Researcher: The target is an Asp23/Gls24 family envelope stress response protein from Kineococcus. Its sequence is: MSSETRSPGEDVLDLATAALRAHTESGWVVVRAEVLERVRRAFRPADPVLGRHGAGEFLLNGNVLVTELRPAVDAVPAASALAISCATDDEHRLRTVVVDVAAGFGAHLPSVGRAVRVAVLERLREVLGAAAPDGGSVLVDVHVADVRA

The binder is an antibody Fv, each chain numbered straight along its length. The starting heavy and light chains are: VH: DVQLQESGPSLVKPSQTLSLTCSVTGDSISSSIWSWIRKFPGNRLEYMGYVFFSGSTYYNPSLKSRISITRDTSKNQYYLDLNSVTTEDTATYYCANNGLNYWGQGTLVTVSA VL: DIVLTQSPATLSVTPGNSVSLSCRASQSVRNFLHWYQQKSHESPRLLIKAASTLESGIPSRFSGSGSGTDFTLSINSVETEDFGMYFCQQYKTNLVTFGGGTKLEIK

The predicted pose of the binder on its target:
Amino acid sequence: MSSETRSPGEDVLDLATAALRAHTESGWVVVRAEVLERVRRAFRPADPVLGRHGAGEFLLNGNVLVTELRPAVDAVPAASALAISCATDDEHRLRTVVVDVAAGFGAHLPSVGRAVRVAVLERLREVLGAAAPDGGSVLVDVHVADVRA
Amino acid sequence: DVQLQESGPSLVKPSQTLSLTCSVTGDSISSSIWSWIRKFPGNRLEYMGYVFFSGSTYYNPSLKSRISITRDTSKNQYYLDLNSVTTEDTATYYCANNGLNYWGQGTLVTVSA
Amino acid sequence: DIVLTQSPATLSVTPGNSVSLSCRASQSVRNFLHWYQQKSHESPRLLIKAASTLESGIPSRFSGSGSGTDFTLSINSVETEDFGMYFCQQYKTNLVTFGGGTKLEIK
Repeated sequence: MSSETRSPGEDVLDLATAALRAHTESGWVVVRAEVLERVRRAFRPADPVLGRHGAGEFLLNGNVLVTELRPAVDAVPAASALAISCATDDEHRLRTVVVDVAAGFGAHLPSVGRAVRVAVLERLREVLGAAAPDGGSVLVDVHVADVRA
Repeated sequence: DVQLQESGPSLVKPSQTLSLTCSVTGDSISSSIWSWIRKFPGNRLEYMGYVFFSGSTYYNPSLKSRISITRDTSKNQYYLDLNSVTTEDTATYYCANNGLNYWGQGTLVTVSA
Repeated sequence: DIVLTQSPATLSVTPGNSVSLSCRASQSVRNFLHWYQQKSHESPRLLIKAASTLESGIPSRFSGSGSGTDFTLSINSVETEDFGMYFCQQYKTNLVTFGGGTKLEIK
């Protein structure tokens, strides 16, 4: 639980907090990039993710969680999921989700990113219930796809 | 209170499919995960897998080619199908909720010629 | 797979005495370990959650301790209703596994 074996989710939260306090554009860019990369490296699809529905808690396989989220991303116009990565803490709570999205050529990238983030967060609330992370925990990295018709 | 009840045949012949039903009352299977566990003669317990409320499943790798867990939310029931059974599948089968704190009574299924 | 080894296989005790049951994991499961009781012809009953948290409705004579690979279930002043099988169960990974059990019987 304590300081020596920090989960990826706890590390990510600390980084995000530091960036907010720094209030610099370059600080934001560096911290965001490090957060994305750390989550991608740390994701173990077989590891459990905590959910809470009704009367009880459950542990959902990370692969099953990704399978639940992918259609929500793909339903966003001009978006398709490239990868979904998750970081959890020492109690299996989901702390950060990184969504790598291919956006169609000519798409308004910030709008695609926001729509994907909303769709993923909504699905997370349905899947994990009360254990779903807050909106700041879903990070969308939008990649411009090569020319698509 | 959640209550779970297994039902199905008590005798199955080798090579057939073992099919069981878990009926749930006091909670809805439209949320959370719902599990199957079995206990072999000699008291060894084996987790078999679950169905998630969306229909997604997780199966014990040792069973993955033979097992299917499905659900019917309108009946508040979920199901176990285990294909190509052998005498080694003789066990007491339990259904259980997400926290494994509510279990059915268990049903003994014997596989024999 | 994470293997849970329980010892002893059988433990004989006179009612009123205290006992400790051991569960050892093949790799660290941190505190993701439950203890169950199963009496003849009954379903397993959850006793201890997360290594040390007593489940609601379970008598306070039951307690759990340990973390990582070594876990203990303790029963202070064993009562006749406590005889039966005891299992540990890990949930560190999605492939839940159970120990082989300890039979608690009257001496």

Every structure and every effect discussed here is calculated from modelled interfaces, not measured by experiment.

I'd like to ask whether tyrosine in place of heavy Ser56, together with glycine in place of light Arg30, is bad news for binding.

Modeller: Yes, it's predicted to be bad news: the variant ranks worse than the starting design, which stays the working design. Heavy Ser56, in CDR-H2, hydrogen-bonds to target Glu68, and light Arg30, in CDR-L1, forms a salt bridge with target Asp90. The variant has no reliable modelled pose, so its new contacts can't be read. Glycine has no charge to offer Asp90, which may contribute, but the two mutations aren't separated.

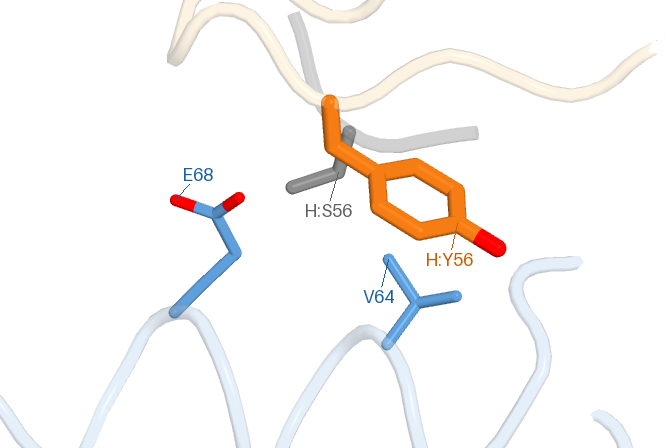
Tyrosine in place of heavy Ser56, near target Val64 and Glu68, with the old side chain gray, the new one orange and the target blue. The close-ups each come from a single predicted structure, whose polar contacts are dashed; the discussion ignores those that don't recur across predictions.

Researcher: Is asparagine in place of heavy Phe52, with leucine in place of heavy Gly99, a gain-of-affinity change?

Modeller: No, predicted affinity drops sharply, and the working design is unchanged. Phe52, in CDR-H2, packs against target Phe58, Leu60, Glu68 and Val127. Gly99, in CDR-H3, only grazes target Glu57. The model gives no trustworthy pose for the pair. Asparagine is polar and probably a poor substitute among those hydrophobic neighbours, though leucine at 99 could share the blame.

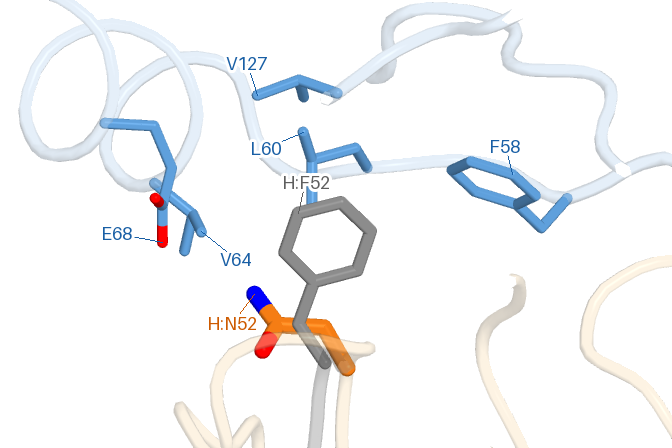
Asparagine in place of heavy Phe52, with target Phe58, Leu60, Val64, Glu68 and Val127.

Researcher: Would the variant with serine in place of heavy Phe52, and nothing else, outcompete the working design for the target?

Modeller: No, it would be expected to lose by a wide margin, so Phe52 stays. This time the mutation stands alone, so the loss belongs to position 52. The pose is again too uncertain to show what serine touches. A likely reason is that serine is too small and polar to replace the phenylalanine's packing on Phe58, Leu60 and Val127.

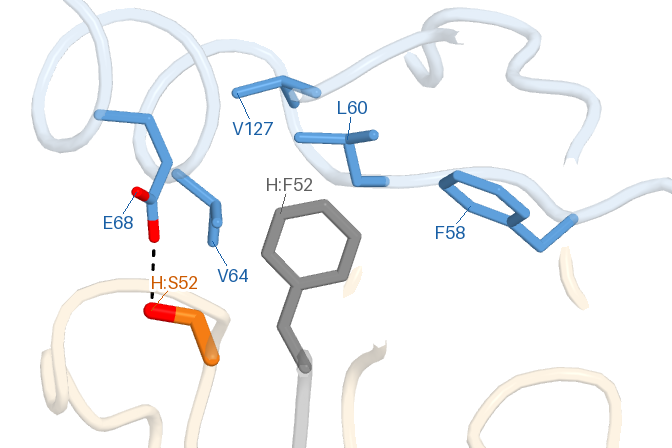
Serine in place of heavy Phe52, with target Phe58, Leu60, Val64, Glu68 and Val127.

Researcher: Is proline in place of light Phe32 bad news for binding?

Modeller: No, it's predicted to be good news: the variant ranks better and becomes the working design, now carrying light Pro32. Phe32, in CDR-L1, packs on target His92, while proline makes only slight contact there. Elsewhere, heavy Tyr50 gains packing on target Asn61, but light Asn94 loses its packing on Pro48 and Asn61. On balance, the contacts don't explain the improvement.

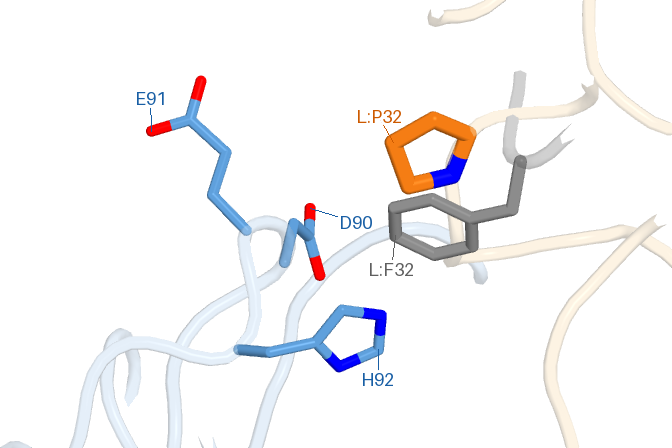
Proline in place of light Phe32, with target Asp90, Glu91 and His92.

Researcher: Is isoleucine in place of heavy Phe52 a gain-of-affinity mutation? It is at least hydrophobic.

Modeller: No, the predicted affinity falls heavily, and Phe52 is kept. Phenylalanine's contacts with Phe58, Leu60, Glu68 and Val127 have no dependable replacement in the model. Since isoleucine is hydrophobic too, that property alone seems not to be enough here. Side-chain shape may matter, but the contacts can't confirm it.

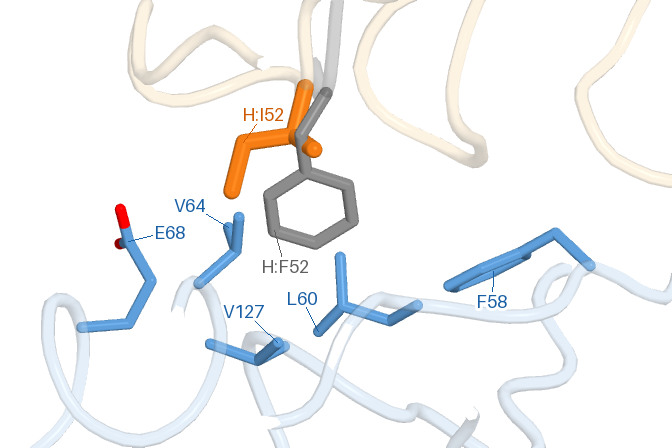
Isoleucine in place of heavy Phe52, with target Phe58, Leu60, Val64, Glu68 and Val127.

Researcher: Would a variant with serine in place of heavy Ile33 and arginine in place of light Lys92 outcompete the working design?

Modeller: Plausibly not; it is predicted to be far weaker, and neither mutation is carried forward. Ile33, in CDR-H1, packs on target Phe58. Lys92, in CDR-L3, makes only marginal contact with Ala46 and Pro48. No firm pose emerges for the variant. Serine probably offers Phe58 less hydrophobic surface, while arginine keeps lysine's positive charge; still, the pair was tested only together.

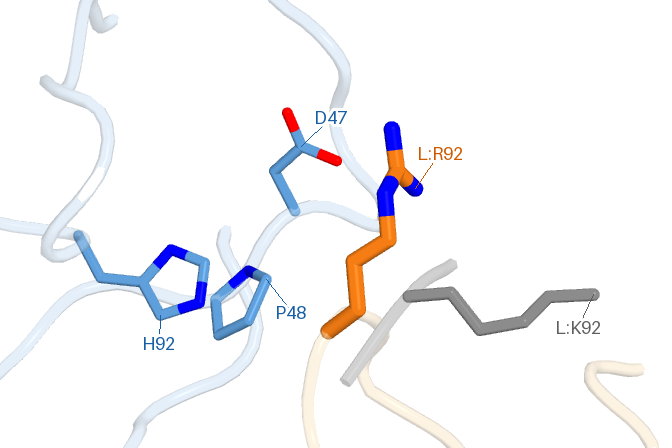
Arginine in place of light Lys92, with target Asp47, Pro48 and His92.

Researcher: I'd like to know whether glutamate in place of heavy Tyr58, plus tyrosine in place of heavy Asn98, is bad news for binding.

Modeller: Yes, very bad news by prediction, and the working design stands. Tyr58, in CDR-H2, packs on target Asn61 and Val64. Asn98, in CDR-H3, packs on Phe58 and its side chain hydrogen-bonds to the backbone of Glu57. The variant's own contacts can't be modelled with confidence. A charged glutamate is a poor match for Val64, which may be part of the loss; the share due to Tyr98 is unknown.

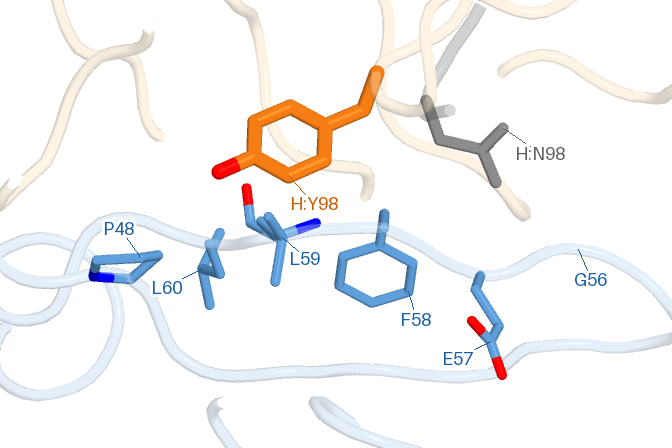
Tyrosine in place of heavy Asn98, laid onto the earlier design's pose, with target Pro48, Gly56, Glu57, Phe58, Leu59 and Leu60.

Researcher: Is leucine in place of heavy Ser56, with isoleucine in place of heavy Tyr58, a gain-of-affinity change?

Modeller: No, it is predicted to reduce affinity greatly, and both original residues remain. Ser56 hydrogen-bonds to Glu68, and Tyr58 packs on Asn61 and Val64. The modelled pose is too unsure to show what takes over. Leucine's side chain cannot hydrogen-bond to Glu68, a plausible part of the cost, but the mutations aren't isolated.

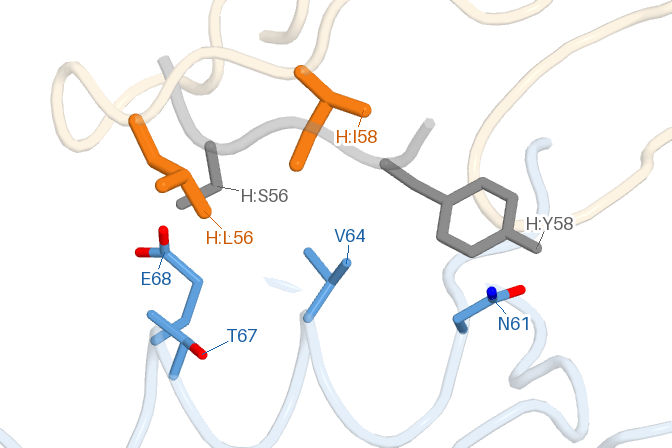
Leucine in place of heavy Ser56 and isoleucine in place of heavy Tyr58, with target Asn61, Val64, Thr67 and Glu68.

Researcher: Would glutamate in place of heavy Ser32, alongside proline in place of heavy Ser56, outcompete the working design?

Modeller: No, it would be expected to lose badly, and the working design keeps both serines. Ser32, in CDR-H1, packs on Phe58, and Ser56 again supplies the hydrogen bond to Glu68. The variant's placement on the target is unclear. Proline, like leucine, lacks a side-chain hydroxyl for Glu68, which may matter; how much glutamate adds can't be told.

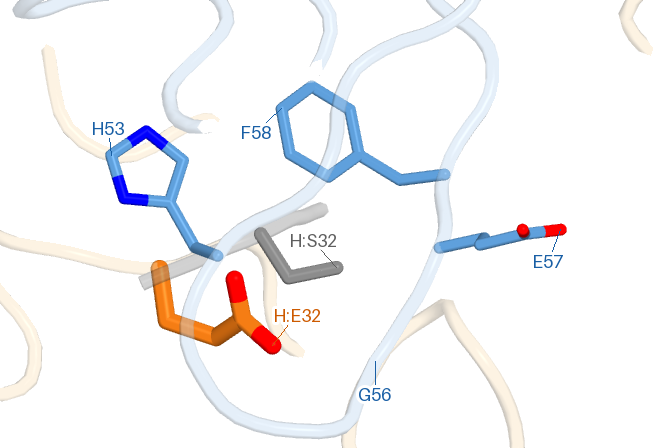
Glutamate in place of heavy Ser32, with target His53, Gly56, Glu57 and Phe58.

Researcher: Position 52 again: is leucine in place of heavy Phe52, with threonine in place of heavy Ser54, bad news for binding?

Modeller: No, good news by prediction: the variant ranks better, and the working design now carries heavy Leu52 and Thr54 as well as light Pro32. Leu52 keeps packing on Phe58 and Glu68 but gives up Leu60 and Val127. Thr54 keeps serine's hydrogen bond to Glu68 and adds packing on it, probably through its extra methyl group. Nearby, heavy Phe53 gains Val127, while Tyr50 loses packing on Asn61. Which mutation helps more is unresolved.

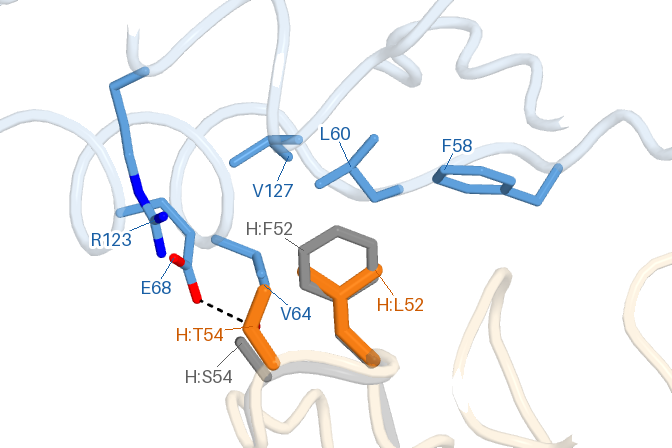
Leucine in place of heavy Phe52 and threonine in place of heavy Ser54, with target Phe58, Leu60, Val64, Glu68, Arg123 and Val127.

Researcher: Is asparagine in place of heavy Thr57, with leucine in place of light Asn94, a gain-of-affinity change?

Modeller: No, predicted affinity goes down, and neither is kept. Position 57 just brushes Val64 either way. Light Leu94 goes from grazing Ala46 to packing on Pro48, Leu59, Leu60 and Asn61. Meanwhile heavy contacts shift: Ser32 swaps Phe58 for His53, and Tyr50 trades its hydrogen bond to Asn61 for one to the backbone of Leu59. The added light-chain packing may not repay that rearrangement.

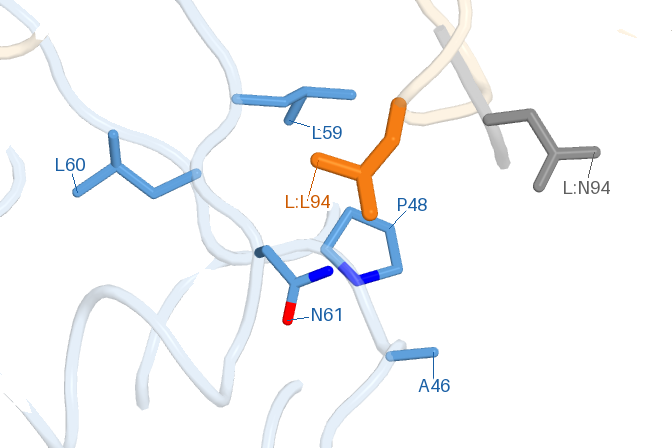
Leucine in place of light Asn94, the old binder laid onto the new pose, with target Ala46, Pro48, Leu59, Leu60 and Asn61.

Researcher: Would phenylalanine in place of heavy Ile33, with tyrosine in place of heavy Leu52, outcompete the working design?

Modeller: Plausibly not; a large loss is predicted, so Ile33 and Leu52 stay. Both pack on Phe58, and Leu52 also reaches Glu68. The model doesn't settle on a clear pose for the variant. Two bulkier aromatic side chains may crowd this spot, but the test can't say which does the harm.

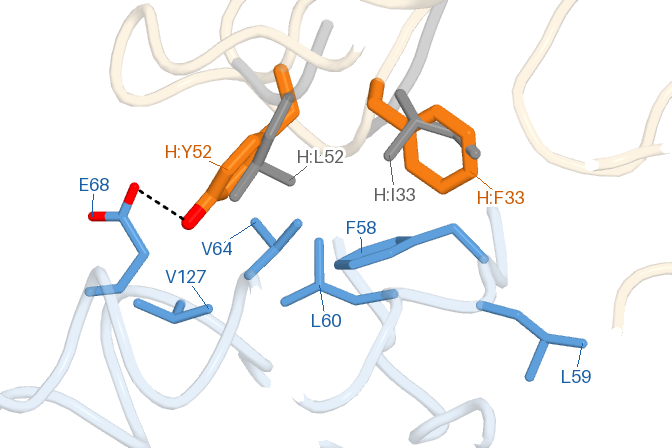
Tyrosine in place of heavy Leu52 and phenylalanine in place of heavy Ile33, with target Phe58, Leu59, Leu60, Val64, Glu68 and Val127.

Researcher: Is tyrosine in place of heavy Ile33, plus tryptophan in place of heavy Thr57, bad news for binding?

Modeller: Yes, it's predicted to be seriously bad news, and the working design holds. Ile33 packs on Phe58, while Thr57 hardly meets Val64. With no credible pose, the new contacts remain unknown. Both replacements are much larger, so crowding is a reasonable suspicion, without a way to divide it between them.

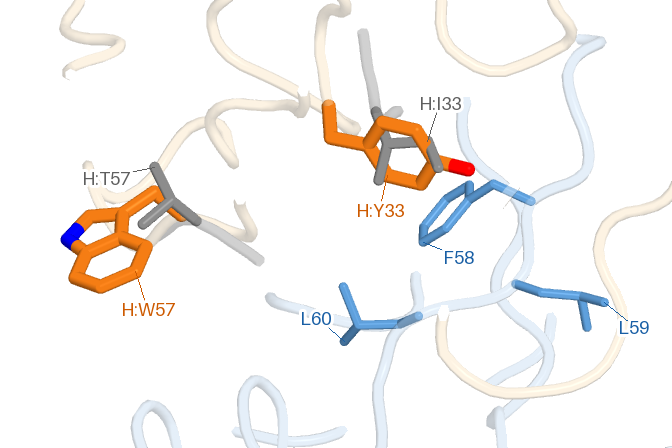
Tyrosine in place of heavy Ile33 and tryptophan in place of heavy Thr57, with target Phe58, Leu59 and Leu60.

Researcher: Is glycine in place of heavy Asn98, with serine in place of light Asn94, a gain-of-affinity change?

Modeller: Yes, predicted affinity improves, and the working design takes on heavy Gly98 and light Ser94. Gly98 loses asparagine's hydrogen bond to the Glu57 backbone and its packing on Phe58. In return, neighbouring Gly99 forms a backbone-to-backbone hydrogen bond with Glu57, and the backbone of heavy Ser32 bonds to His53. Light Ser94 packs on Ala46 and Asn61 and hydrogen-bonds to Asn61. These gains may outweigh the losses, which include light Asn31's hydrogen bond to His92, but the two mutations share the credit.

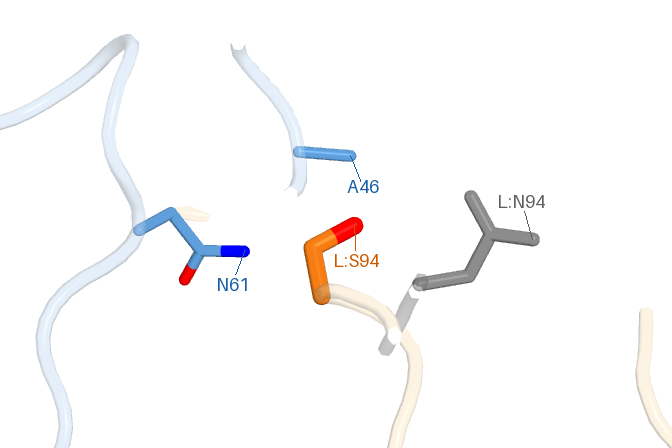
Serine in place of light Asn94, the old binder laid onto the new pose, with target Ala46 and Asn61.

Researcher: Would tyrosine in place of heavy Ser32 alone outcompete the working design?

Modeller: No, it is predicted to lose heavily, and Ser32 stays. Yet Tyr32 touches more: it packs on His53, Gly56, Glu57 and Phe58, and its side chain hydrogen-bonds to the Glu57 backbone. What goes is Ser32's backbone hydrogen bond to His53, along with heavy Phe53's packing on His53. Those losses seem too small to explain so large a drop; the contacts leave it open.

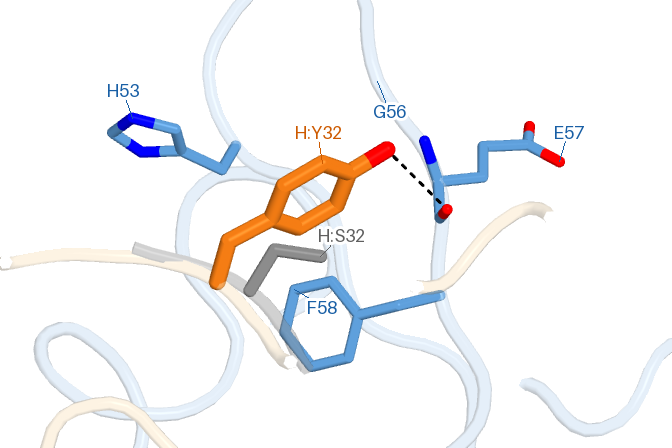
Tyrosine in place of heavy Ser32, with target His53, Gly56, Glu57 and Phe58.

Researcher: Is lysine in place of both heavy Thr54 and heavy Gly99 bad news for binding? Glu68 and Glu57 are both acidic.

Modeller: Yes, the prediction is a steep loss, and neither lysine is kept. Thr54 packs on and hydrogen-bonds to Glu68, and Gly99 pairs backbone to backbone with Glu57. The variant's pose can't be relied on. Opposite charge evidently isn't sufficient here; the long lysines may disturb closely fitted contacts, though their effects are not separated.

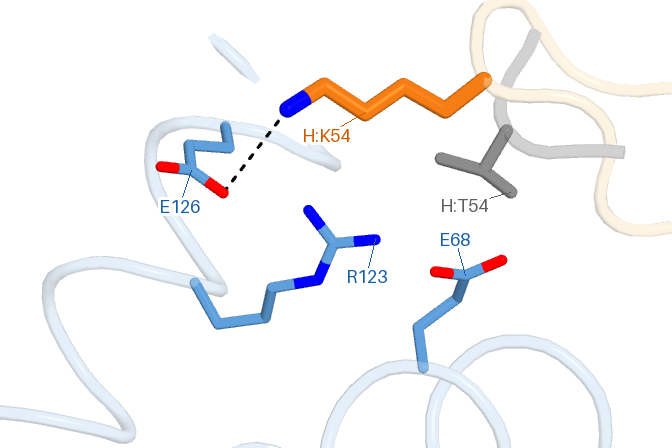
Lysine in place of heavy Thr54, with target Glu68, Arg123 and Glu126.

Researcher: Is lysine in place of heavy Gly99, now with phenylalanine in place of light Thr93, a gain-of-affinity change?

Modeller: No, predicted affinity falls, though less severely than with the two lysines, and the working design is retained. Lys99 packs on Glu57 but loses glycine's backbone pairing with it. Phe93, in CDR-L3, gains a backbone-to-backbone bond with Ala46, where threonine had no steady contact. However, light Ser94 loses both its packing on and its hydrogen bond to Asn61, and heavy Ser32 loses its backbone bond to His53. Those lost polar contacts probably outweigh the gains.

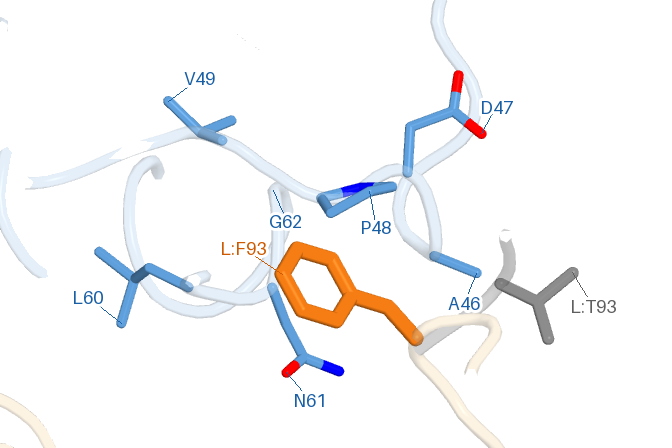
Phenylalanine in place of light Thr93, with target Ala46, Asp47, Pro48, Val49, Leu60, Asn61 and Gly62.

Researcher: Which design comes out best overall?

Modeller: The one with heavy Leu52, Thr54 and Gly98 and light Pro32 and Ser94, predicted to be far better than the start. Its sequences are: VH: DVQLQESGPSLVKPSQTLSLTCSVTGDSISSSIWSWIRKFPGNRLEYMGYVLFTGSTYYNPSLKSRISITRDTSKNQYYLDLNSVTTEDTATYYCANGGLNYWGQGTLVTVSA VL: DIVLTQSPATLSVTPGNSVSLSCRASQSVRNPLHWYQQKSHESPRLLIKAASTLESGIPSRFSGSGSGTDFTLSINSVETEDFGMYFCQQYKTSLVTFGGGTKLEIK

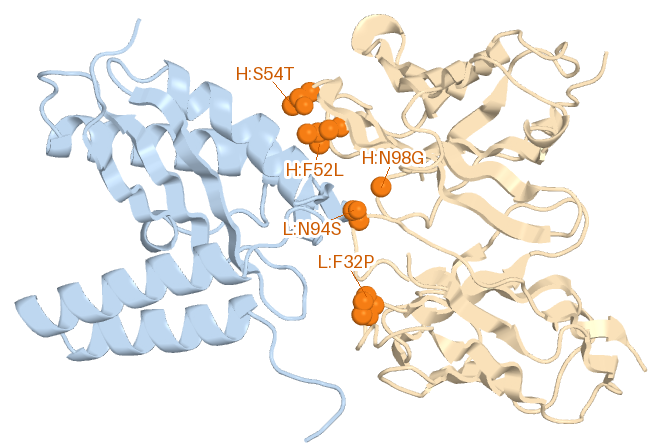
The whole final complex, target pale blue and binder pale orange, with the side chains that differ from the start as orange spheres.

Researcher: So what does this target want from a binder?

Modeller: The predictions favor a hydrophobic centre on the heavy chain. Position 52 accepts phenylalanine or, alongside Thr54, leucine; serine and isoleucine each fail alone, and asparagine and tyrosine fail in company. Keep Ile33 against Phe58: serine, phenylalanine and tyrosine there all accompany large losses. Keep Tyr58 too, by Asn61.

Around that centre, small side chains do well. Threonine at 54 and serine at 56 hydrogen-bond to Glu68, and every replacement of Ser56 tried sits in a losing pair. Ser32 should stay small, since tyrosine alone is costly. Glycines at 98 and 99 go with close backbone pairing to Glu57.

On the light chain, the predictions favor Pro32, for reasons the contacts don't reveal, a small polar serine at 94 for Asn61, and probably Arg30 for Asp90. Avoid bulk at heavy 32, and be wary of lysine at 54 or 99, even beside acidic residues. More contact doesn't guarantee a better predicted binder.